The target is a Pseudomonas TonB family protein of the ferric siderophore uptake system, or one domain of it: MRRSWEGRVILRIKVLPNGRAGAVEVTKSSGKPVLDEAAVEAVRNWKFIPAKRGDTPIEGFATQTIDFKLPE

The starting binder is a nanobody of 120 residues: QVQLVESGGGVVQPGRSLRLSCAASVFISGVRKMGWYRQAPGKQRELVASIRIASGTINYADSVKGRFTISRDNSKNTMYLQMNSLKPEDTAVYYCAKIFRYRLWEIFYWGQGTQVTVSS

This is the structural model for those sequences.
């Protein structure tokens, strides 16, 4: 039962020109909605380096794997 | 596009050295630990070396102690792993990770990995 509280989530993140996350898609669920939701919330607080066309920041996508583990 | 990128892997003979780098192009607040993990074929991903951010405390797996050195350059937001006296047993994909606490969990933010192969 405690093993059900660990998991891996894979996200596809739209990275906005200002470096913030826009739309965040769970591309591989942990099977646990609470972990999937926590992963999405975590990346919204991150600052990414945006894609560029020449010197101009543009939107793009990033793929990120996030593991949840219980400490001993 | 990957925001935590390892480099410096390769194929080397036993006894040689490699230096791995982990560059971050993402800022994550609240990171408690950062470090290097490795995964050999058919085995679980295992800790190699870590640094606790607040204390600066460094831990090494017994199998690499005295041979590997973890370090960081805060001005470049980069972490390094100096690997000396490499052995075939060190062959693995090496991943850098940043670890932070979320409620009851430790959350691992992984890079894509870099292959290190030690063979004659």
């Amino acid at each position: 039962m405690r093993r059900s509280w660990e998991g891996r989530v894979i996200l596809r993140i739209k990275v906005l020109p200002n470096g913030r996350a826009g739309a965040v898609e769970v591309t591989k669920s942990s099977g646990k909605p609470v972990l999937d939701e926590a992963a999405v919330e975590a990346v919204r607080n991150w600052k990414f380096i945006p894609a560029k066309r020449g010197d101009t920041p543009i939107e793009g996508f990033a793929t990120q794997t996030i593991d949840f583990k219980l400490p001993e | 596009q990957v925001q935590l990128v390892e480099s410096g892997g390769g194929v080397v003979q036993p006894g040689r050295s490699l230096r791995l780098s982990c560059a971050a192009s993402v800022f994550i607040s609240g990171v408690r630990k950062m470090g290097w993990y490795r995964q050999a074929p058919g085995k679980q991903r295992e800790l190699v070396a870590s640094i606790r951010i607040a204390s600066g405390t460094i831990n090494y797996a017994d199998s690499v102690k005295g041979r590997f050195t973890i370090s960081r350059d805060n001005s470049k937001n980069t972490m390094y792993l100096q690997m000396n006296s490499l052995k075939p047993e060190d062959t693995a994909v090496y991943y850098c990770a940043k670890i932070f606490r979320y409620r009851l969990w430790e959350i691992f933010y992984w890079g894509q990995g870099t292959q290190v192969t030690v063979s004659s």

The site combines a target strand running from F61 to K69, helical residues including W5, L35, A38 and A42, and a loop from W46 to I49. The binder's CDR3 pairs with the strand through backbone hydrogen bonds, while its CDR1 lies along the loop. Numbering is sequential along each chain and follows no antibody scheme. All structures and outcomes described here are computed predictions, and none has been measured.

The first variant, I28A+W105Q, alters CDR1 residue I28, which rests on target W46, and CDR3 residue W105, which contacts target L35, F68, K69 and L70 and hydrogen-bonds to the W5 backbone. It is predicted to bind more weakly than the start and is set aside. No reliable binding arrangement emerges. Lost hydrophobic surface is a plausible cause, but neither change can be singled out.

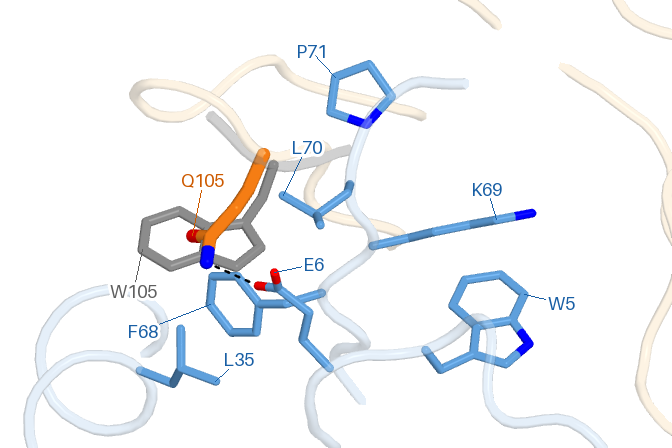
W105Q is shown with the old side chain in gray, the new in orange, and target residues including W5, L35 and F68 in blue. Only one of the repeated predictions is pictured each time, with dashes for its possible hydrogen bonds; only those that persist from model to model count as bonds in the text.

F27Y changes a CDR1 residue whose backbone bonds to that of target K47. The variant scores about level with the start and is not kept. Tyrosine retains the bond and also leans on K47, suggesting that the backbone matters most here.

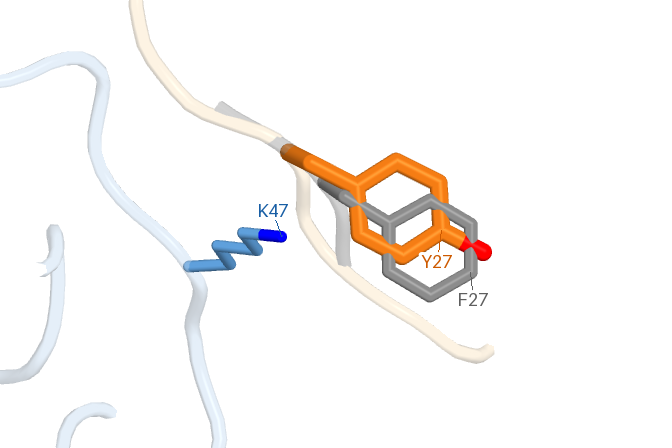
F27Y is shown beside target K47.

In CDR3, R101V replaces an arginine that only grazes target P71. Predicted binding is essentially unchanged, so arginine stays. Valine finds no lasting contact, and binder Q1 and S25 lose their hold on target I49. The charge appears dispensable.

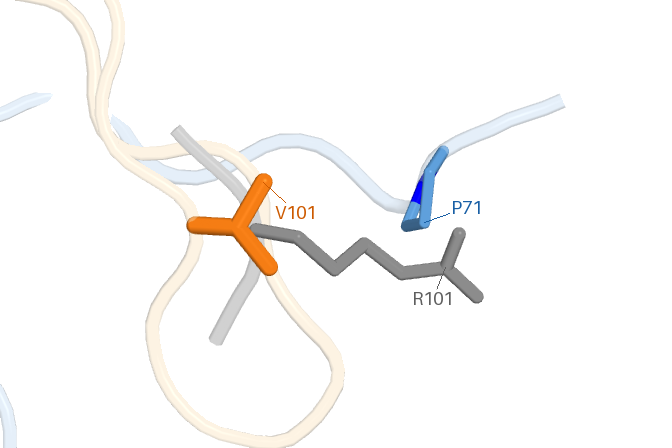
R101V is shown near target P71.

L104M alters a CDR3 leucine at the fringe of target K69, L70 and P71. This is a comparable predicted binder, and the start stands. Methionine settles against target L70, a contact perhaps too peripheral to count.

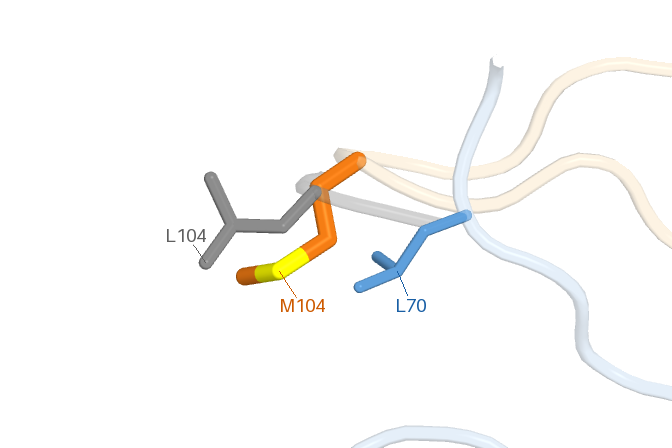
L104M is shown with target L70.

E106L replaces a CDR3 glutamate paired, backbone to backbone, with target K69. It scores much like the start and is dropped. Leucine preserves the pairing and reaches target P71, so the acidic group seems unnecessary.

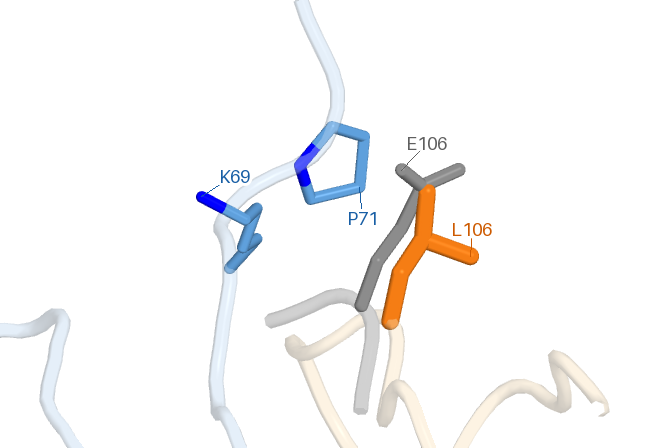
E106L is shown with target K69 and P71.

Y102W+I107V changes two CDR3 residues, the tyrosine lying against target A38 and the isoleucine against target F68. The variant is predicted to bind more tightly and becomes the best design so far. Tryptophan spans both A38 and F68, valine still touches F68, and binder F100 withdraws from target A42 and W46. The larger ring may bridge helix and strand in room left by the smaller valine, although neither change is tested alone.

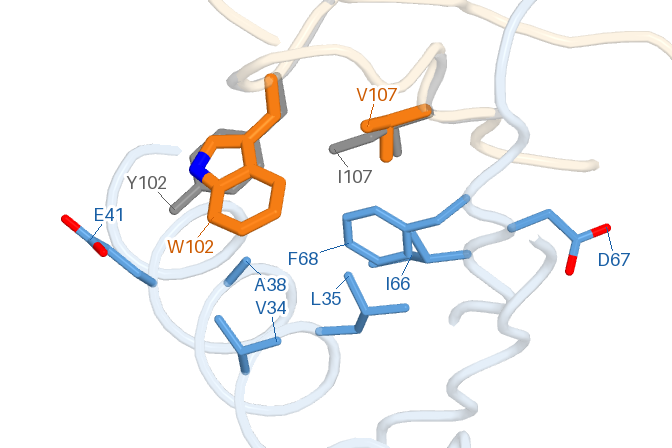
Y102W+I107V is shown among target residues including L35, A38, I66 and F68.

On this background, I99V shortens a CDR3 residue with no persistent target contact. Predicted binding hardly moves, and isoleucine is retained. Valine is equally uninvolved, which probably explains the indifference.

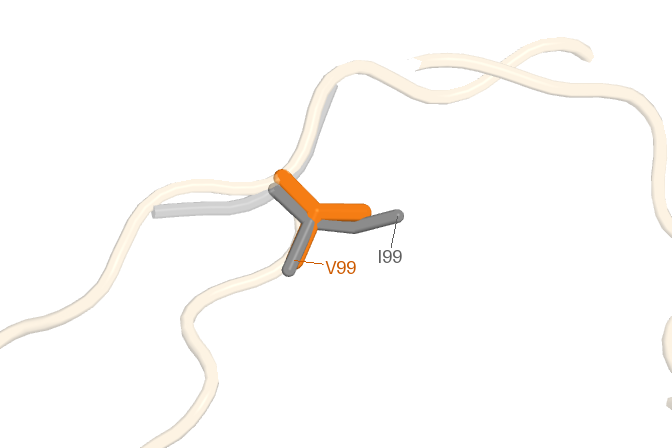
I99V is shown with no target residue near enough to draw.

V107F puts an aromatic ring in place of the valine touching target F68. It scores about the same as the best design so far and is not adopted. Phenylalanine reaches target L35, A38, A39, I66 and F68, but binder W102 gives up F68 and meets target V34. The two large side chains may compete for one hydrophobic patch.

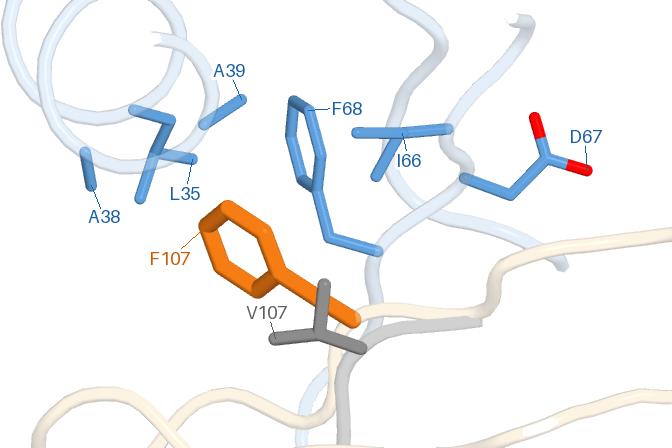
V107F is shown with target L35, A38, A39, I66, D67 and F68.

W105F reduces the ring that sits among target W5, L35, F68, K69 and L70. The result is a similar predicted binder, and tryptophan stays. Phenylalanine keeps all these partners except W5, so a smaller hydrophobic ring apparently suffices.

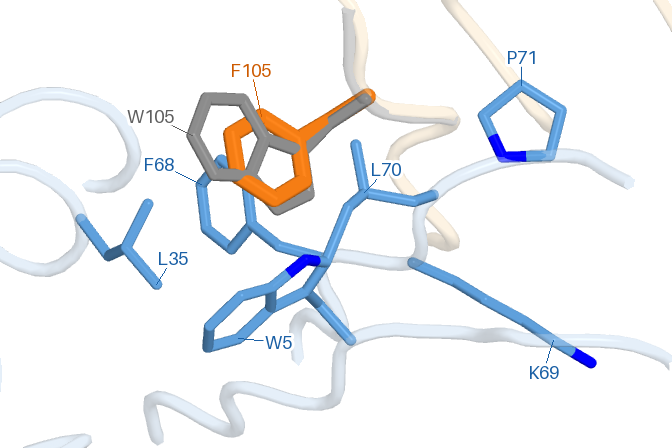
W105F is shown with target residues including W5, L35, F68 and L70.

W105L gives that same position an aliphatic side chain. Again predicted binding is about level, and the change is not kept. Leucine contacts target W5, F68, K69 and L70 but misses L35. Nonpolar coverage seems more important here than aromaticity.

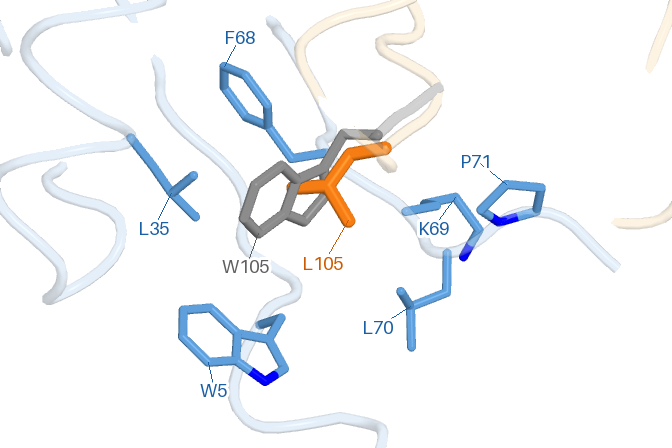
W105L is shown with target residues including W5, F68, K69 and L70.

Y109F removes the hydroxyl from a CDR3 tyrosine lying against target W46 and Q64. The variant scores above the best design so far and replaces it. Phenylalanine holds both contacts and adds target I66. Burying a hydroxyl is costly without a good hydrogen bond, so the plain ring likely suits this largely nonpolar recess better.

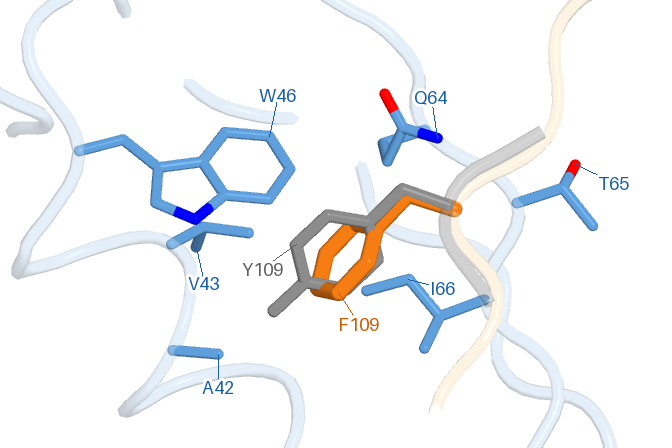
Y109F is shown with target residues including A42, W46, Q64 and I66.

I28L moves the branch point of the CDR1 side chain resting on target W46. It makes little difference to predicted binding and is not carried forward. Leucine meets W46 too, suggesting that either aliphatic shape serves.

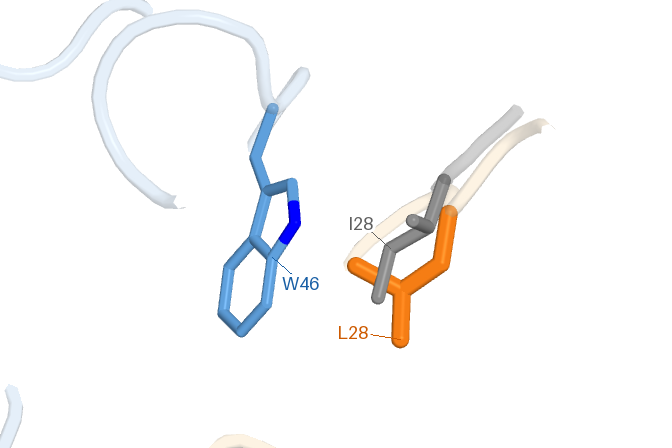
I28L is shown beside target W46.

L104Y+E106S changes the leucine that skims target L70 and P71 and the glutamate whose backbone pairs with target K69. This is a far poorer predicted binder, and it is discarded. Tyrosine skims the same residues and serine keeps the pairing, so the contacts do not explain the drop. Since L104M and E106L are each tolerated, these particular replacements may disturb the loop's shape, but their separate effects are unknown.

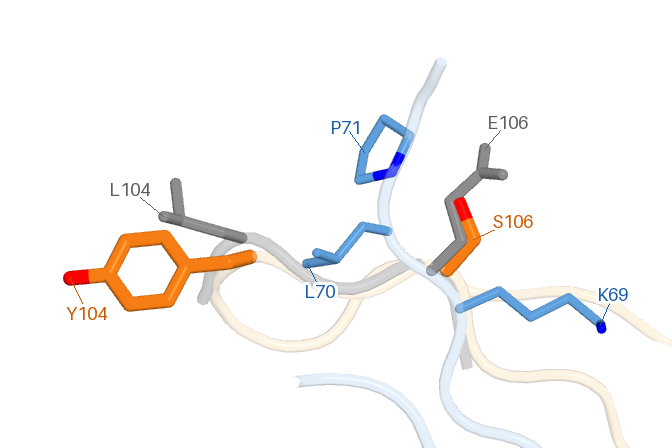
L104Y+E106S is shown with target K69, L70 and P71.

W102I+W105M replaces both CDR3 tryptophans, one on target A38 and F68, the other among target W5, L35, F68, K69 and L70. The variant is predicted to bind far more weakly and is rejected. Isoleucine keeps A38 and F68 and adds target A42, whereas methionine retains only L35 and F68. Binder F109 also loses target I66, and binder W110 its backbone bond to target T65. Removing both rings may loosen CDR3 along the strand, though the blame cannot be apportioned.

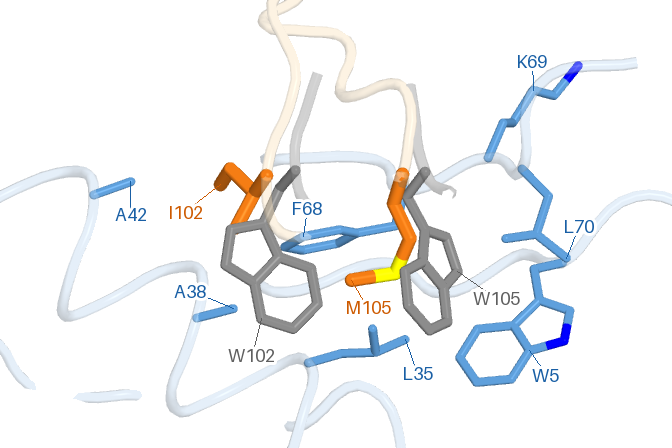
W102I+W105M is shown with target residues including W5, L35, A38, A42 and F68.

L104M+W105Y alters the leucine bordering target L70 and P71, together with the tryptophan that bonds to the target W5 backbone and covers the patch around F68. It scores on a par with the best design so far, which stands. Methionine meets target L70, and tyrosine contacts target E6, L35, F68 and L70. The bond to W5 is gone and so appears inessential.

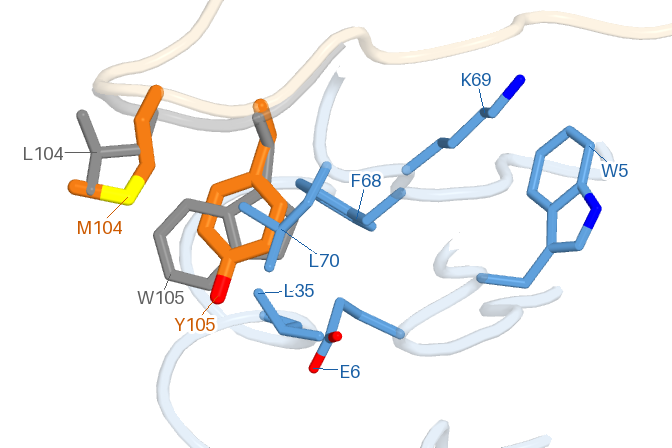
L104M+W105Y is shown with target residues including E6, L35, F68 and L70.

V107Y enlarges the valine lying on target F68. Predicted binding stays about the same, and valine remains. Tyrosine contacts target L35, A38, A39, I66 and F68 and hydrogen-bonds to the L35 backbone. As with V107F, binder W102 loses F68, which may cancel the gain.

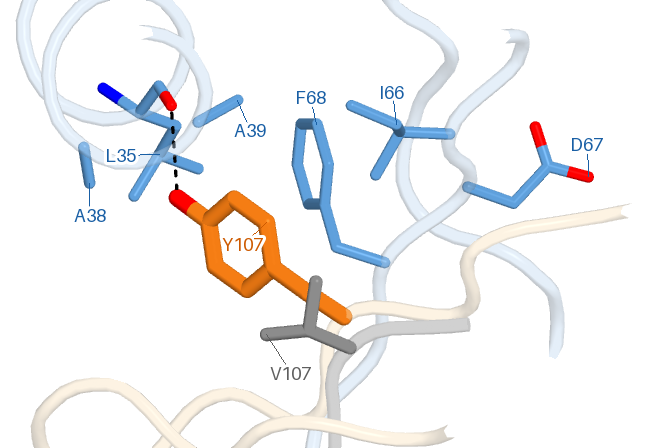
V107Y is shown with target L35, A38, A39, I66, D67 and F68.

F100I replaces a CDR3 phenylalanine that no longer has a stable contact with the target. The variant is a better predicted binder and is kept. Isoleucine has no stable contact either, so the interface offers no direct explanation. A smaller, β-branched residue might help the loop hold its bound shape.

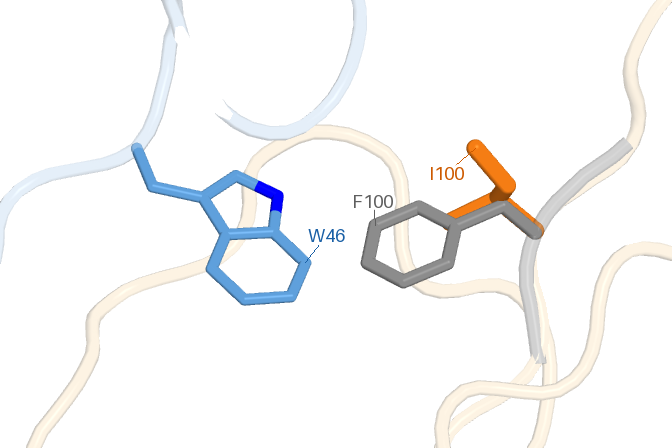
F100I is shown near target W46.

The best design overall carries F100I+Y102W+I107V+Y109F. Its interface is modelled with confidence, and it is predicted to bind far more tightly than the start.

Its sequence is: QVQLVESGGGVVQPGRSLRLSCAASVFISGVRKMGWYRQAPGKQRELVASIRIASGTINYADSVKGRFTISRDNSKNTMYLQMNSLKPEDTAVYYCAKIIRWRLWEVFFWGQGTQVTVSS

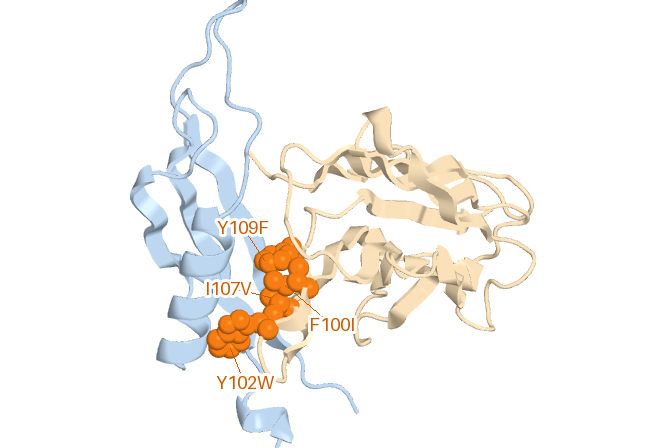
The whole complex is shown with the target in pale blue, the binder in pale orange, and side chains that differ from the start as orange spheres.

The predictions favor a binder that pairs with this target's exposed backbone and covers the hydrophobic surface alongside. Binder E106, F108 and framework W110 pair with target K69, D67 and T65, while binder S25 and F27 pair with target I49 and K47. Around target W46, the preferred binder residues are phenylalanine over tyrosine at 109 and either isoleucine or leucine at 28. Around target A38 and F68, tryptophan at binder 102 with valine at 107 is favored, and an aromatic residue at 107 adds contacts without predicted benefit. Binder position 105 is served about equally by tryptophan, phenylalanine, leucine or, alongside L104M, tyrosine. At 100, isoleucine is preferred to phenylalanine despite making no lasting contact.

The combinations to avoid are I28A+W105Q and W102I+W105M, which strip hydrophobic bulk from the interface, and L104Y+E106S, which shows that a design can keep its contacts and still be predicted to bind far more weakly.